Designing an antibody for a mixed polar and hydrophobic surface

A surface that mixes hydrophobic side chains with histidines and charged groups poses a double problem: a binder must cover the greasy parts while replacing the hydrogen bonds to water that the polar parts give up. Our example is deoxyuridine 5'-triphosphate nucleotidohydrolase from Mesonia, and the binder is an antibody Fv. Every structure and outcome here comes from a model's prediction, and none from an experiment.

The target sequence: MKFSNDFKEAVLALSQKEKDQLLLRLLKKDKNLIKQLHFRLIDDKNVDERRAILEQHILKISKKIAQESVSLNQLKVFTSRLSSEISDHSRTTKDQFGEVYLNLLMLNTLLKYGTSLFENSNHFASQKFYIYIIKRIFKCLVQIKKMHEDLHLEFQPLLEELTDHLVKNELLTKMCIHHGLDFNWLNVHHIPEDIVGIQKELKQAGFL

The starting design: VH: EVQLQQSGTVLARPGASVKMSCEASGYDLTDNPVHWVKQRPGQGLEWIGAISVFLGKTSYIQKFKGKAKLTAVTSTTSVYMELSSLTNEDSAVYYCTLLDNIRGAYYWGQGTLVTVSA VL: EIVLTQSPVTLSVTPGDSVSLSCRASRDSGTSFHWFQQTSHESPRLLIKYASTLDSGIPSRFSGSGSGTDFTLSINSVETEDFGMYFCQQNYAFKYTFGGGTKLEIK

Predicted complex (target, then binder):
Amino acid sequence: MKFSNDFKEAVLALSQKEKDQLLLRLLKKDKNLIKQLHFRLIDDKNVDERRAILEQHILKISKKIAQESVSLNQLKVFTSRLSSEISDHSRTTKDQFGEVYLNLLMLNTLLKYGTSLFENSNHFASQKFYIYIIKRIFKCLVQIKKMHEDLHLEFQPLLEELTDHLVKNELLTKMCIHHGLDFNWLNVHHIPEDIVGIQKELKQAGFL
Amino acid sequence: EVQLQQSGTVLARPGASVKMSCEASGYDLTDNPVHWVKQRPGQGLEWIGAISVFLGKTSYIQKFKGKAKLTAVTSTTSVYMELSSLTNEDSAVYYCTLLDNIRGAYYWGQGTLVTVSA
Amino acid sequence: EIVLTQSPVTLSVTPGDSVSLSCRASRDSGTSFHWFQQTSHESPRLLIKYASTLDSGIPSRFSGSGSGTDFTLSINSVETEDFGMYFCQQNYAFKYTFGGGTKLEIK
């Protein structure tokens, strides 16, 4: 949204005290901005340290919920909550690299330790969780393509591990195929430039 | 050995409907979407649409919405295309095809010739 | 809109020549890009799948290359049976698109 020049000039002409009061009043209306400024101005941990702490949390919790969930629907619910923690970290610290890294780590951990649950679940329950997985993979691929290409190689080991987990799971592989996820894209050099467009077309056609 | 075997030549009158089949041997059609392609004499290849037997979903290019209908019955080995309200413009060879990225294979049927004449 | 643009439209050569045919996609779909040959009124024949993989039974004088949006079919030492039409094809989000074709004809 663009401001008129008259309005912009009026705002910039406010006194220092008027700007201070306005800033604090506006901050009270936006919890995310409060978290961002608290992190930048007060927090004693940098982005890397917060990411490392969250990494250990993600590993421990995703292993625990994969082993303790009664159903794949429960696993989906708990995994969605964990994904919200990752997103909150990214919004607070602007850690776009960490967001993708932690999501891929979470997915690999869930797939690694959830084998018994996957084997013992019926197809309907598996489909609900696997749709979540597939949509999360698409999101990660889109986010990687938005990053500077120098960062792409950092994700390659996680994408290779992810491929290994996917090919071992017959139903998940079939679901990836029919929802339009191409396993060749799990190589940072082979993610299409138009991955956003592909995702959009698949959604509009009802496949994703 | 995977093969896509299509039904035989169809002679039809304008305004009629025709239904053709595509049967897989050595392949489970729930493994990949099946696509249908039209080719008129002397013309290029034209995509009609696709069916996912696994998802129970179909997709068509706008030109063929209402003209073509893709179905699969209880079988995992056969899909069908029905063309309605036939005109001379529907005289063509129709192919079924599928692309299996996992096997690295691209399978095509032999084609079904449809001729529409009065 | 998804468009495949083939060039040249026509290529006149003498048997024994080596040639290259181009196909440019308006969108990048990864490697789901394929080449077909069609001679006379016969069915299309798959030559190259996934941009560069030779289909079973296709002579080694055919090869494919390219990635992204720019793809090339090469024929090393054209033989008399090679004359005909060549089409590229892309799978983009389960939508197939075909190029308009390149006619390879004897000079």

Numbering is sequential along each chain, with no antibody numbering scheme applied. Binder residues are marked heavy-chain or light-chain, and the residues they touch belong to the target.

Round 1 makes heavy-chain Phe54→Asn + Asn101→Ser. Phe54, in CDR-H2, packs against target Leu171, Lys174, Met175 and His178, while Asn101, in CDR-H3, hydrogen-bonds to Asp182 and Asn184. With these mutations, the binder is predicted to bind worse. Asn54 reaches only His178, and Ser101 has no steady partner. Lost hydrophobic cover is a plausible cause, though both positions give something up.

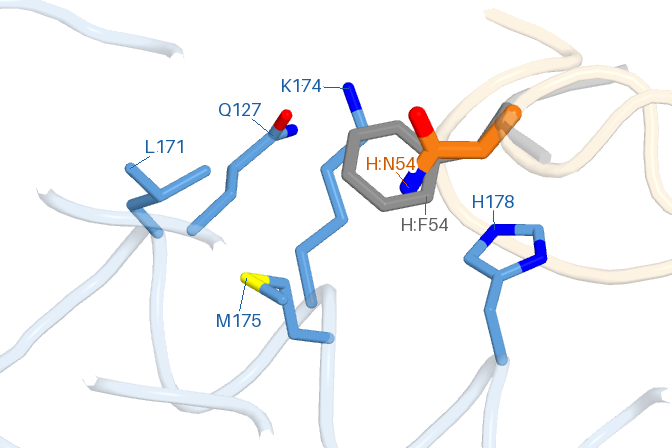
Heavy-chain Phe54→Asn by target Leu171, Lys174, Met175 and His178, with the old side chain gray, the new one orange and the target blue. In every panel, a dashed line is a polar contact in that particular model; the text follows the consensus of the predictions, so the two can differ.

Round 2 tries heavy-chain Thr30→His + Asn101→Gly. Thr30, in CDR-H1, hydrogen-bonds to target Lys174 and, through its backbone, to His178; Asn101 bonds to Asp182 and Asn184. The predicted effect is neutral. His30 keeps only the backbone bond, and Gly101 makes no lasting contact. Light-chain Thr31 and Ser32 take up bonds to Asn184 and Asp182, which may compensate.

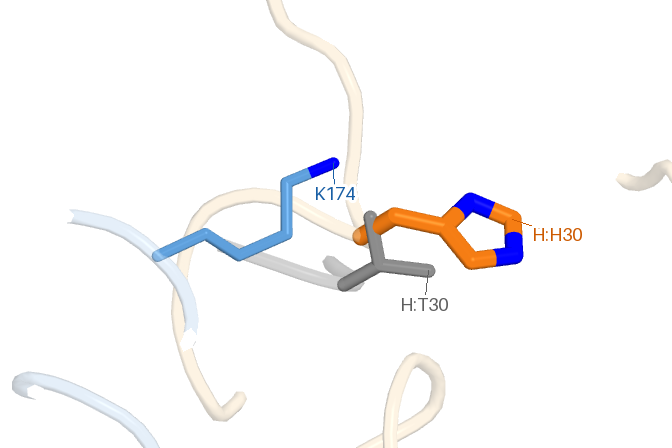
Heavy-chain Thr30→His by target Lys174.

Round 3 brings light-chain Tyr92→Leu + Phe94→Met, both in CDR-L3. Tyr92 lies along target Asp194, Gly197, Ile198 and Glu201, hydrogen-bonding to Asp194 and the Ile198 backbone. Phe94 covers His178, His179, Gly180, Leu202 and Phe207. Binding is expected to stay flat. Leu92 retains Ile198, and Met94 retains His178, Gly180 and Phe207, so nonpolar bulk may suffice without rings.

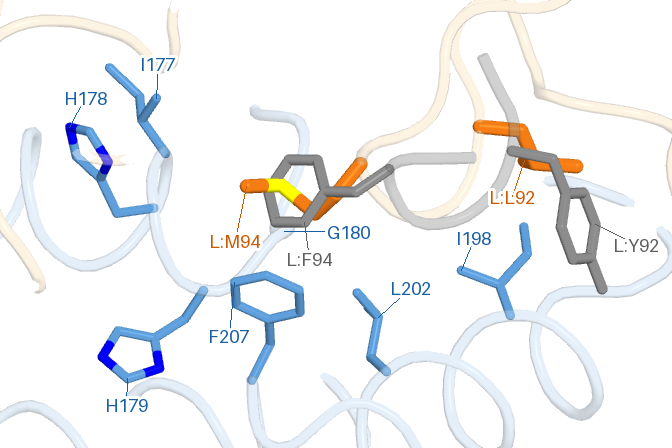
Light-chain Tyr92→Leu + Phe94→Met by target His178, Gly180, Ile198 and Phe207.

Round 4 makes heavy-chain Ser52→Asn + Phe54→Leu. Ser52, in CDR-H2, hydrogen-bonds to target His178, and Phe54 spans the helical patch from Leu171 to His178. Modelled binding is compromised. Asn52 bonds to the His178 backbone and touches Phe207, while Leu54 reaches only Lys174 and His178. Heavy-chain Pro33 also loses His178, suggesting that the pair disturbs the fit around this histidine.

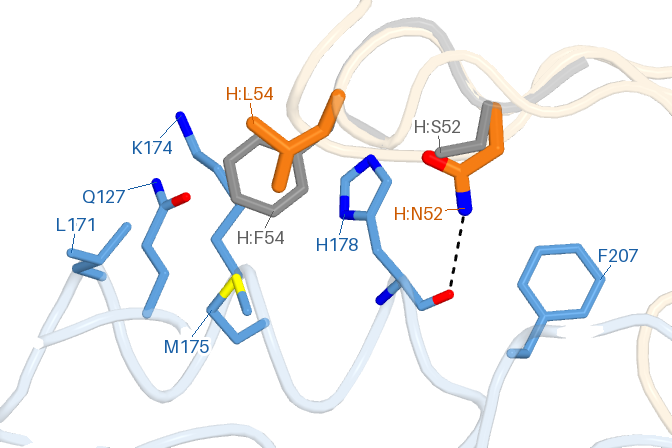
Heavy-chain Ser52→Asn + Phe54→Leu by target Lys174, Met175, His178 and Phe207.

Round 5 tests heavy-chain Ile102→Leu + light-chain Arg27→Thr. Ile102 rests on target Phe183, and Arg27, in CDR-L1, forms a salt bridge with Asp194. The swap leaves predicted binding about the same. Leu102 shifts to Thr173 and Ile177, and Thr27 hydrogen-bonds to Asp194. Each apparently finds an adequate substitute for its old contact.

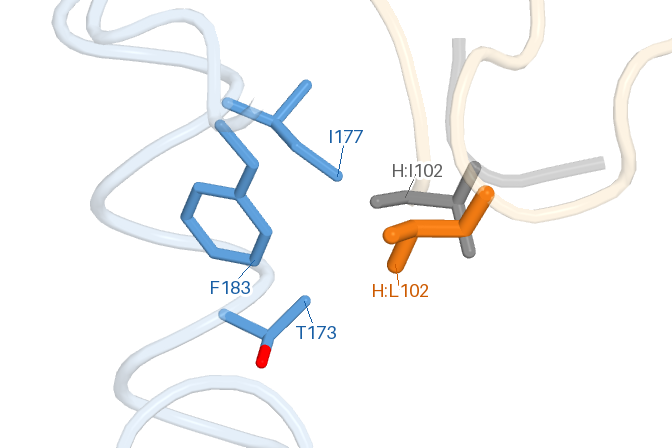
Heavy-chain Ile102→Leu by target Thr173, Ile177 and Phe183.

Round 6 introduces heavy-chain Phe54→Glu + Ser59→Met. Phe54 covers the patch around target Met175, and Ser59 touches Phe207. The binder is predicted to grip far more loosely than the best design so far, still the starting one. No reliable pose emerges, so contacts cannot explain the result. Burying a carboxylate on a largely nonpolar patch could be costly, but Met59 may contribute.

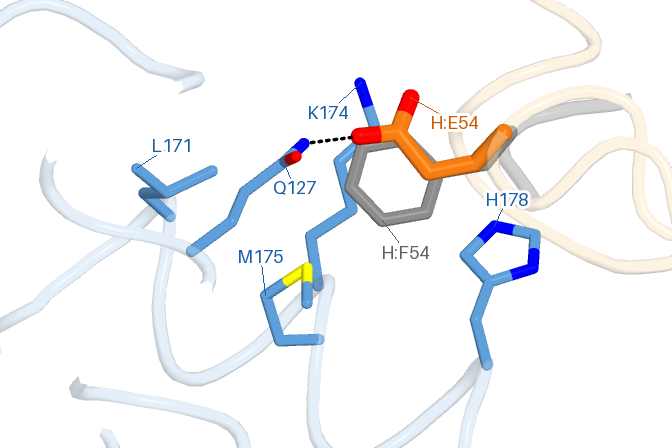
Heavy-chain Phe54→Glu by target Leu171, Lys174, Met175 and His178.

Round 7 pairs heavy-chain Phe54→Trp + light-chain Tyr92→Arg. The old rings lie on the target's Met175 patch and its Asp194 to Glu201 stretch, respectively. With both in place, modelled binding is far worse. Yet Trp54 keeps the phenylalanine's partners, and Arg92 forms salt bridges with Asp194 and Glu201. Light-chain Lys95 loses its own bridge to Glu201, but the contacts do not explain so large a drop.

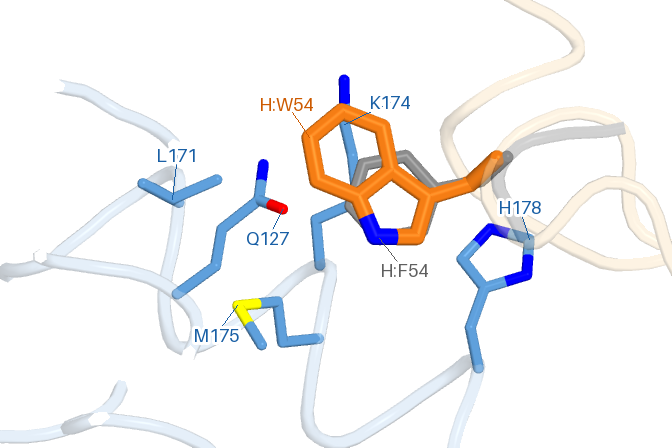
Heavy-chain Phe54→Trp by target Leu171, Lys174, Met175 and His178.

Round 8 makes heavy-chain Asn32→Asp + Leu55→Lys. Asn32 only grazes target Ile177 and His178, while Leu55 packs against His178 and His179. The prediction is strongly unfavorable, and the binder cannot be placed with confidence. Both mutations put charge near His178, where shedding water may cost more than the new groups recover.

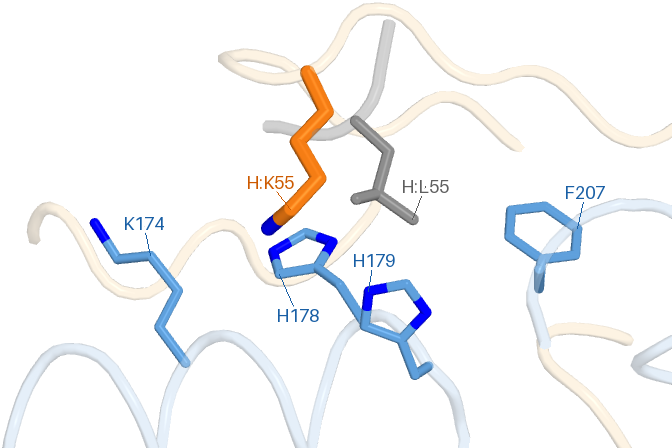
Heavy-chain Leu55→Lys, laid onto the earlier design's pose, by target His178, His179 and Phe207.

Round 9 tries heavy-chain Ser52→Thr + light-chain Phe94→Leu. Ser52 bonds to target His178, and Phe94 stretches from that histidine to Leu202 and Phe207. Predicted binding stays level. Thr52 packs against His178 without the hydrogen bond, and Leu94 keeps Gly180, Leu202 and Phe207. The ring's reach to the histidines seems dispensable.

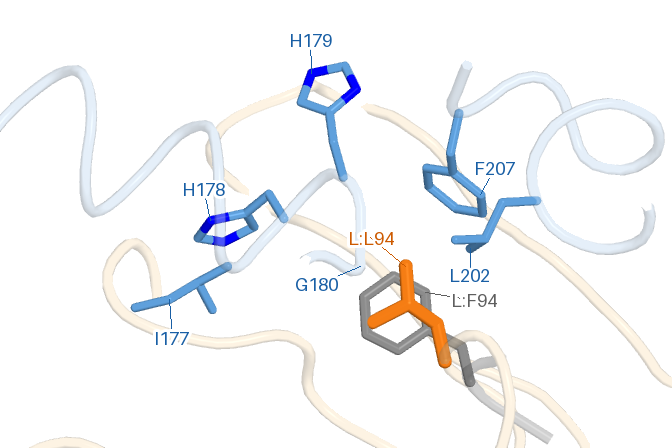
Light-chain Phe94→Leu by target His178, Gly180, Leu202 and Phe207.

Round 10 combines heavy-chain Asn32→Phe + Ser52→Asn. Asn32 brushes target Ile177 and His178, and Ser52 bonds to His178. Computed binding is essentially untouched. Phe32 settles on Ile177, and Asn52 bonds to both the side chain and backbone of His178. Small losses at Phe207 and Ile198 may offset these gains. Asn52 is thus tolerated here, unlike the combination in round 4.

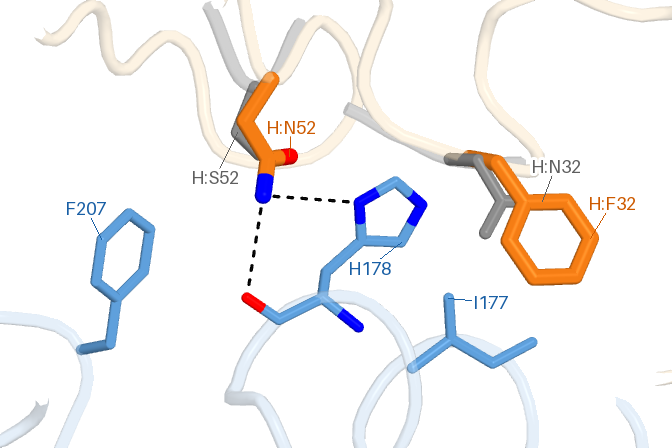
Heavy-chain Asn32→Phe + Ser52→Asn by target Ile177, His178 and Phe207.

Round 11 makes heavy-chain Ser52→Arg + Lys57→Leu. Ser52 sits against target His178, and Lys57 lies on Gly206. The swap severely impairs predicted binding and leaves no trustworthy pose. A long, charged arginine may not fit where serine did, although its effect cannot be separated from that of Leu57.

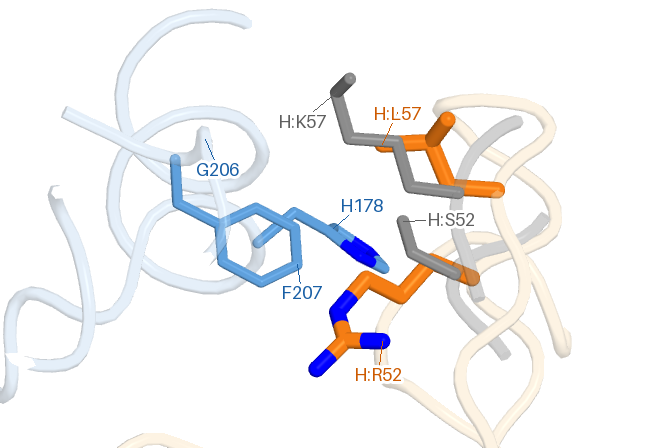
Heavy-chain Ser52→Arg + Lys57→Leu by target His178, Gly206 and Phe207.

Round 12 tests light-chain Asp28→Asn + Tyr92→Asn. Asp28 touches target Pro192 and Glu193 and bonds to the Glu193 backbone; Tyr92 runs from Asp194 to Glu201. The modelled grip is looser. Asn28 merely touches Glu193. Asn92 contacts Ile198 and bonds to Glu201, whose bridge to light-chain Lys95 disappears. Since leucine was tolerated at position 92, nonpolar cover of Ile198 may matter, but Asn28 could share the blame.

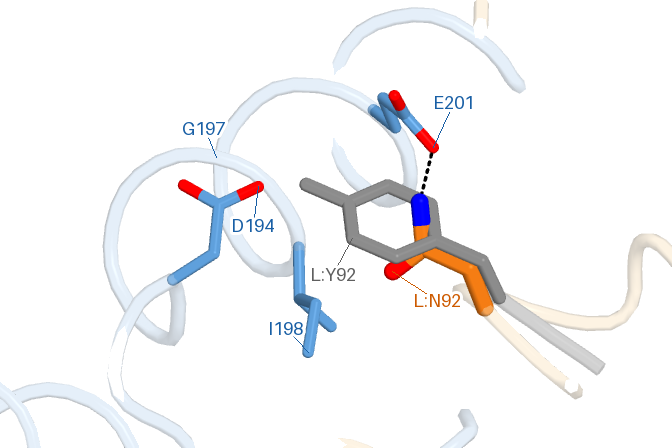
Light-chain Tyr92→Asn by target Asp194, Gly197, Ile198 and Glu201.

Round 13 brings heavy-chain Thr30→Tyr + Pro33→Ser. Thr30 bonds to target Lys174 and His178, and Pro33 packs against His178. The binder is predicted to bind far worse. Tyr30 keeps only the backbone bond, and Ser33 scarcely reaches His178. His30 lost the Lys174 bond without evident harm, so suspicion falls on losing proline's packing and rigidity, though tyrosine's bulk remains a possible cause.

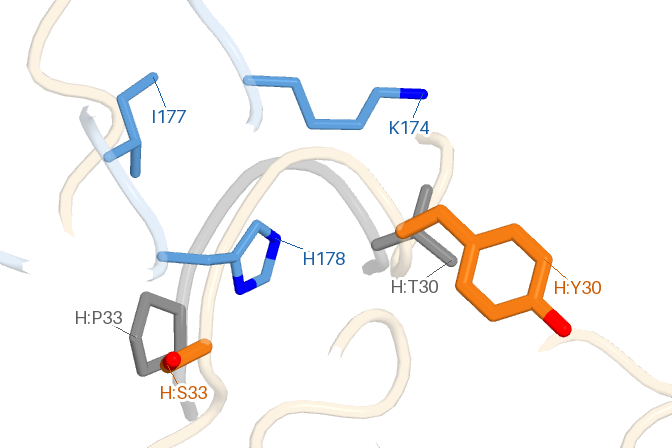
Heavy-chain Thr30→Tyr + Pro33→Ser by target Lys174, Ile177 and His178.

Round 14 makes heavy-chain Phe54→Leu + light-chain Ser32→Asn. Phe54 covers target Leu171, Lys174, Met175 and His178, while Ser32, in CDR-L1, has no steady partner. The prediction is favorable, and this becomes the best design so far, with both mutations carried forward. Leu54 packs against Lys174, His178 and, unlike in round 4, Met175. Asn32 just reaches Asp182, and heavy-chain Asp28 gains a salt bridge with Lys174. Leucine may seat well when Ser52 is retained, but neither mutation can claim the gain alone.

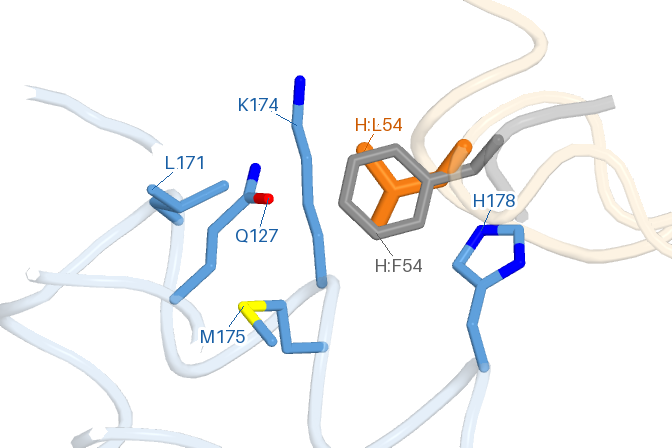
Heavy-chain Phe54→Leu by target Leu171, Lys174, Met175 and His178.

Round 15 adds heavy-chain Asn101→Gln + light-chain Phe94→Leu. In the best design so far, Asn101 only skims target Asp182 and Asn184, and Phe94 covers His178, Gly180, Leu202 and Phe207. Predicted binding goes up, and both mutations are kept. Gln101 hydrogen-bonds to Asp182 and the Phe183 backbone and packs against Phe183, while light-chain Asn32 now bonds to Asp182 too. Leu94 gives up only His178. Glutamine's extra reach is a likely contributor, since Leu94 belonged to a neutral pair in round 9.

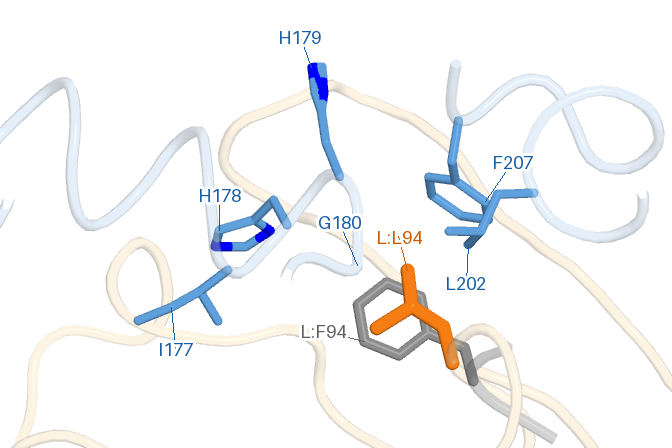
Light-chain Phe94→Leu by target His178, Gly180, Leu202 and Phe207.

Round 16 tries heavy-chain Ser52→Phe + Leu54→Arg. Ser52 bonds to target His178, and Leu54 lies on Lys174, Met175 and His178. Modelled binding is weaker than for the best design so far. Phe52 packs against His178 and Phe207, while Arg54 loses Met175 and brings positive charge close to Lys174. Heavy-chain Asp28 and Thr30 both lose their bonds to that lysine, so repulsion and crowding are plausible causes.

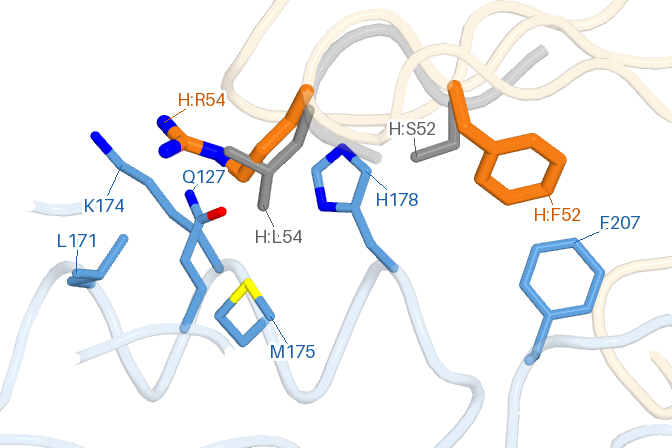
Heavy-chain Ser52→Phe + Leu54→Arg by target Lys174, Met175, His178 and Phe207.

The best design overall comes from round 15 and carries heavy-chain Phe54→Leu + Asn101→Gln and light-chain Ser32→Asn + Phe94→Leu. It has a confidently modelled interface and is predicted to bind far better than the start.

Its sequence: VH: EVQLQQSGTVLARPGASVKMSCEASGYDLTDNPVHWVKQRPGQGLEWIGAISVLLGKTSYIQKFKGKAKLTAVTSTTSVYMELSSLTNEDSAVYYCTLLDQIRGAYYWGQGTLVTVSA VL: EIVLTQSPVTLSVTPGDSVSLSCRASRDSGTNFHWFQQTSHESPRLLIKYASTLDSGIPSRFSGSGSGTDFTLSINSVETEDFGMYFCQQNYALKYTFGGGTKLEIK

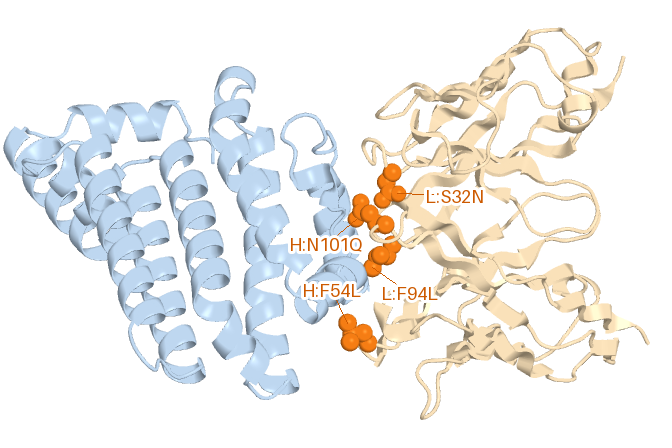
The whole final complex, with the target pale blue, the binder pale orange and the side chains that differ from the start as orange spheres.

What does this target want? The predictions favor a close, uncharged fit around its His178, supplied by heavy-chain Pro33, a compact polar residue such as Ser52, and hydrophobic Leu54 and Leu55, with position 54 reaching Met175. Target Lys174 is met by heavy-chain Asp28, Thr30 and Asp31. The loop at target Asp182 and Phe183 suits neutral amides, namely heavy-chain Gln101 and light-chain Asn32. Target Ile198, Leu202 and Phe207 take nonpolar cover from light-chain positions 92 to 94, where rings appear optional, while light-chain Arg27 and Lys95 pair with target Asp194 and Glu201.

Because the mutations come in pairs, the cautions are inferences. The predictions disfavor new charges at heavy-chain 32, 52, 54 and 55, large side chains at heavy-chain 52, asparagine or tryptophan at heavy-chain 54, loss of heavy-chain Pro33, and arginine or asparagine at light-chain 92.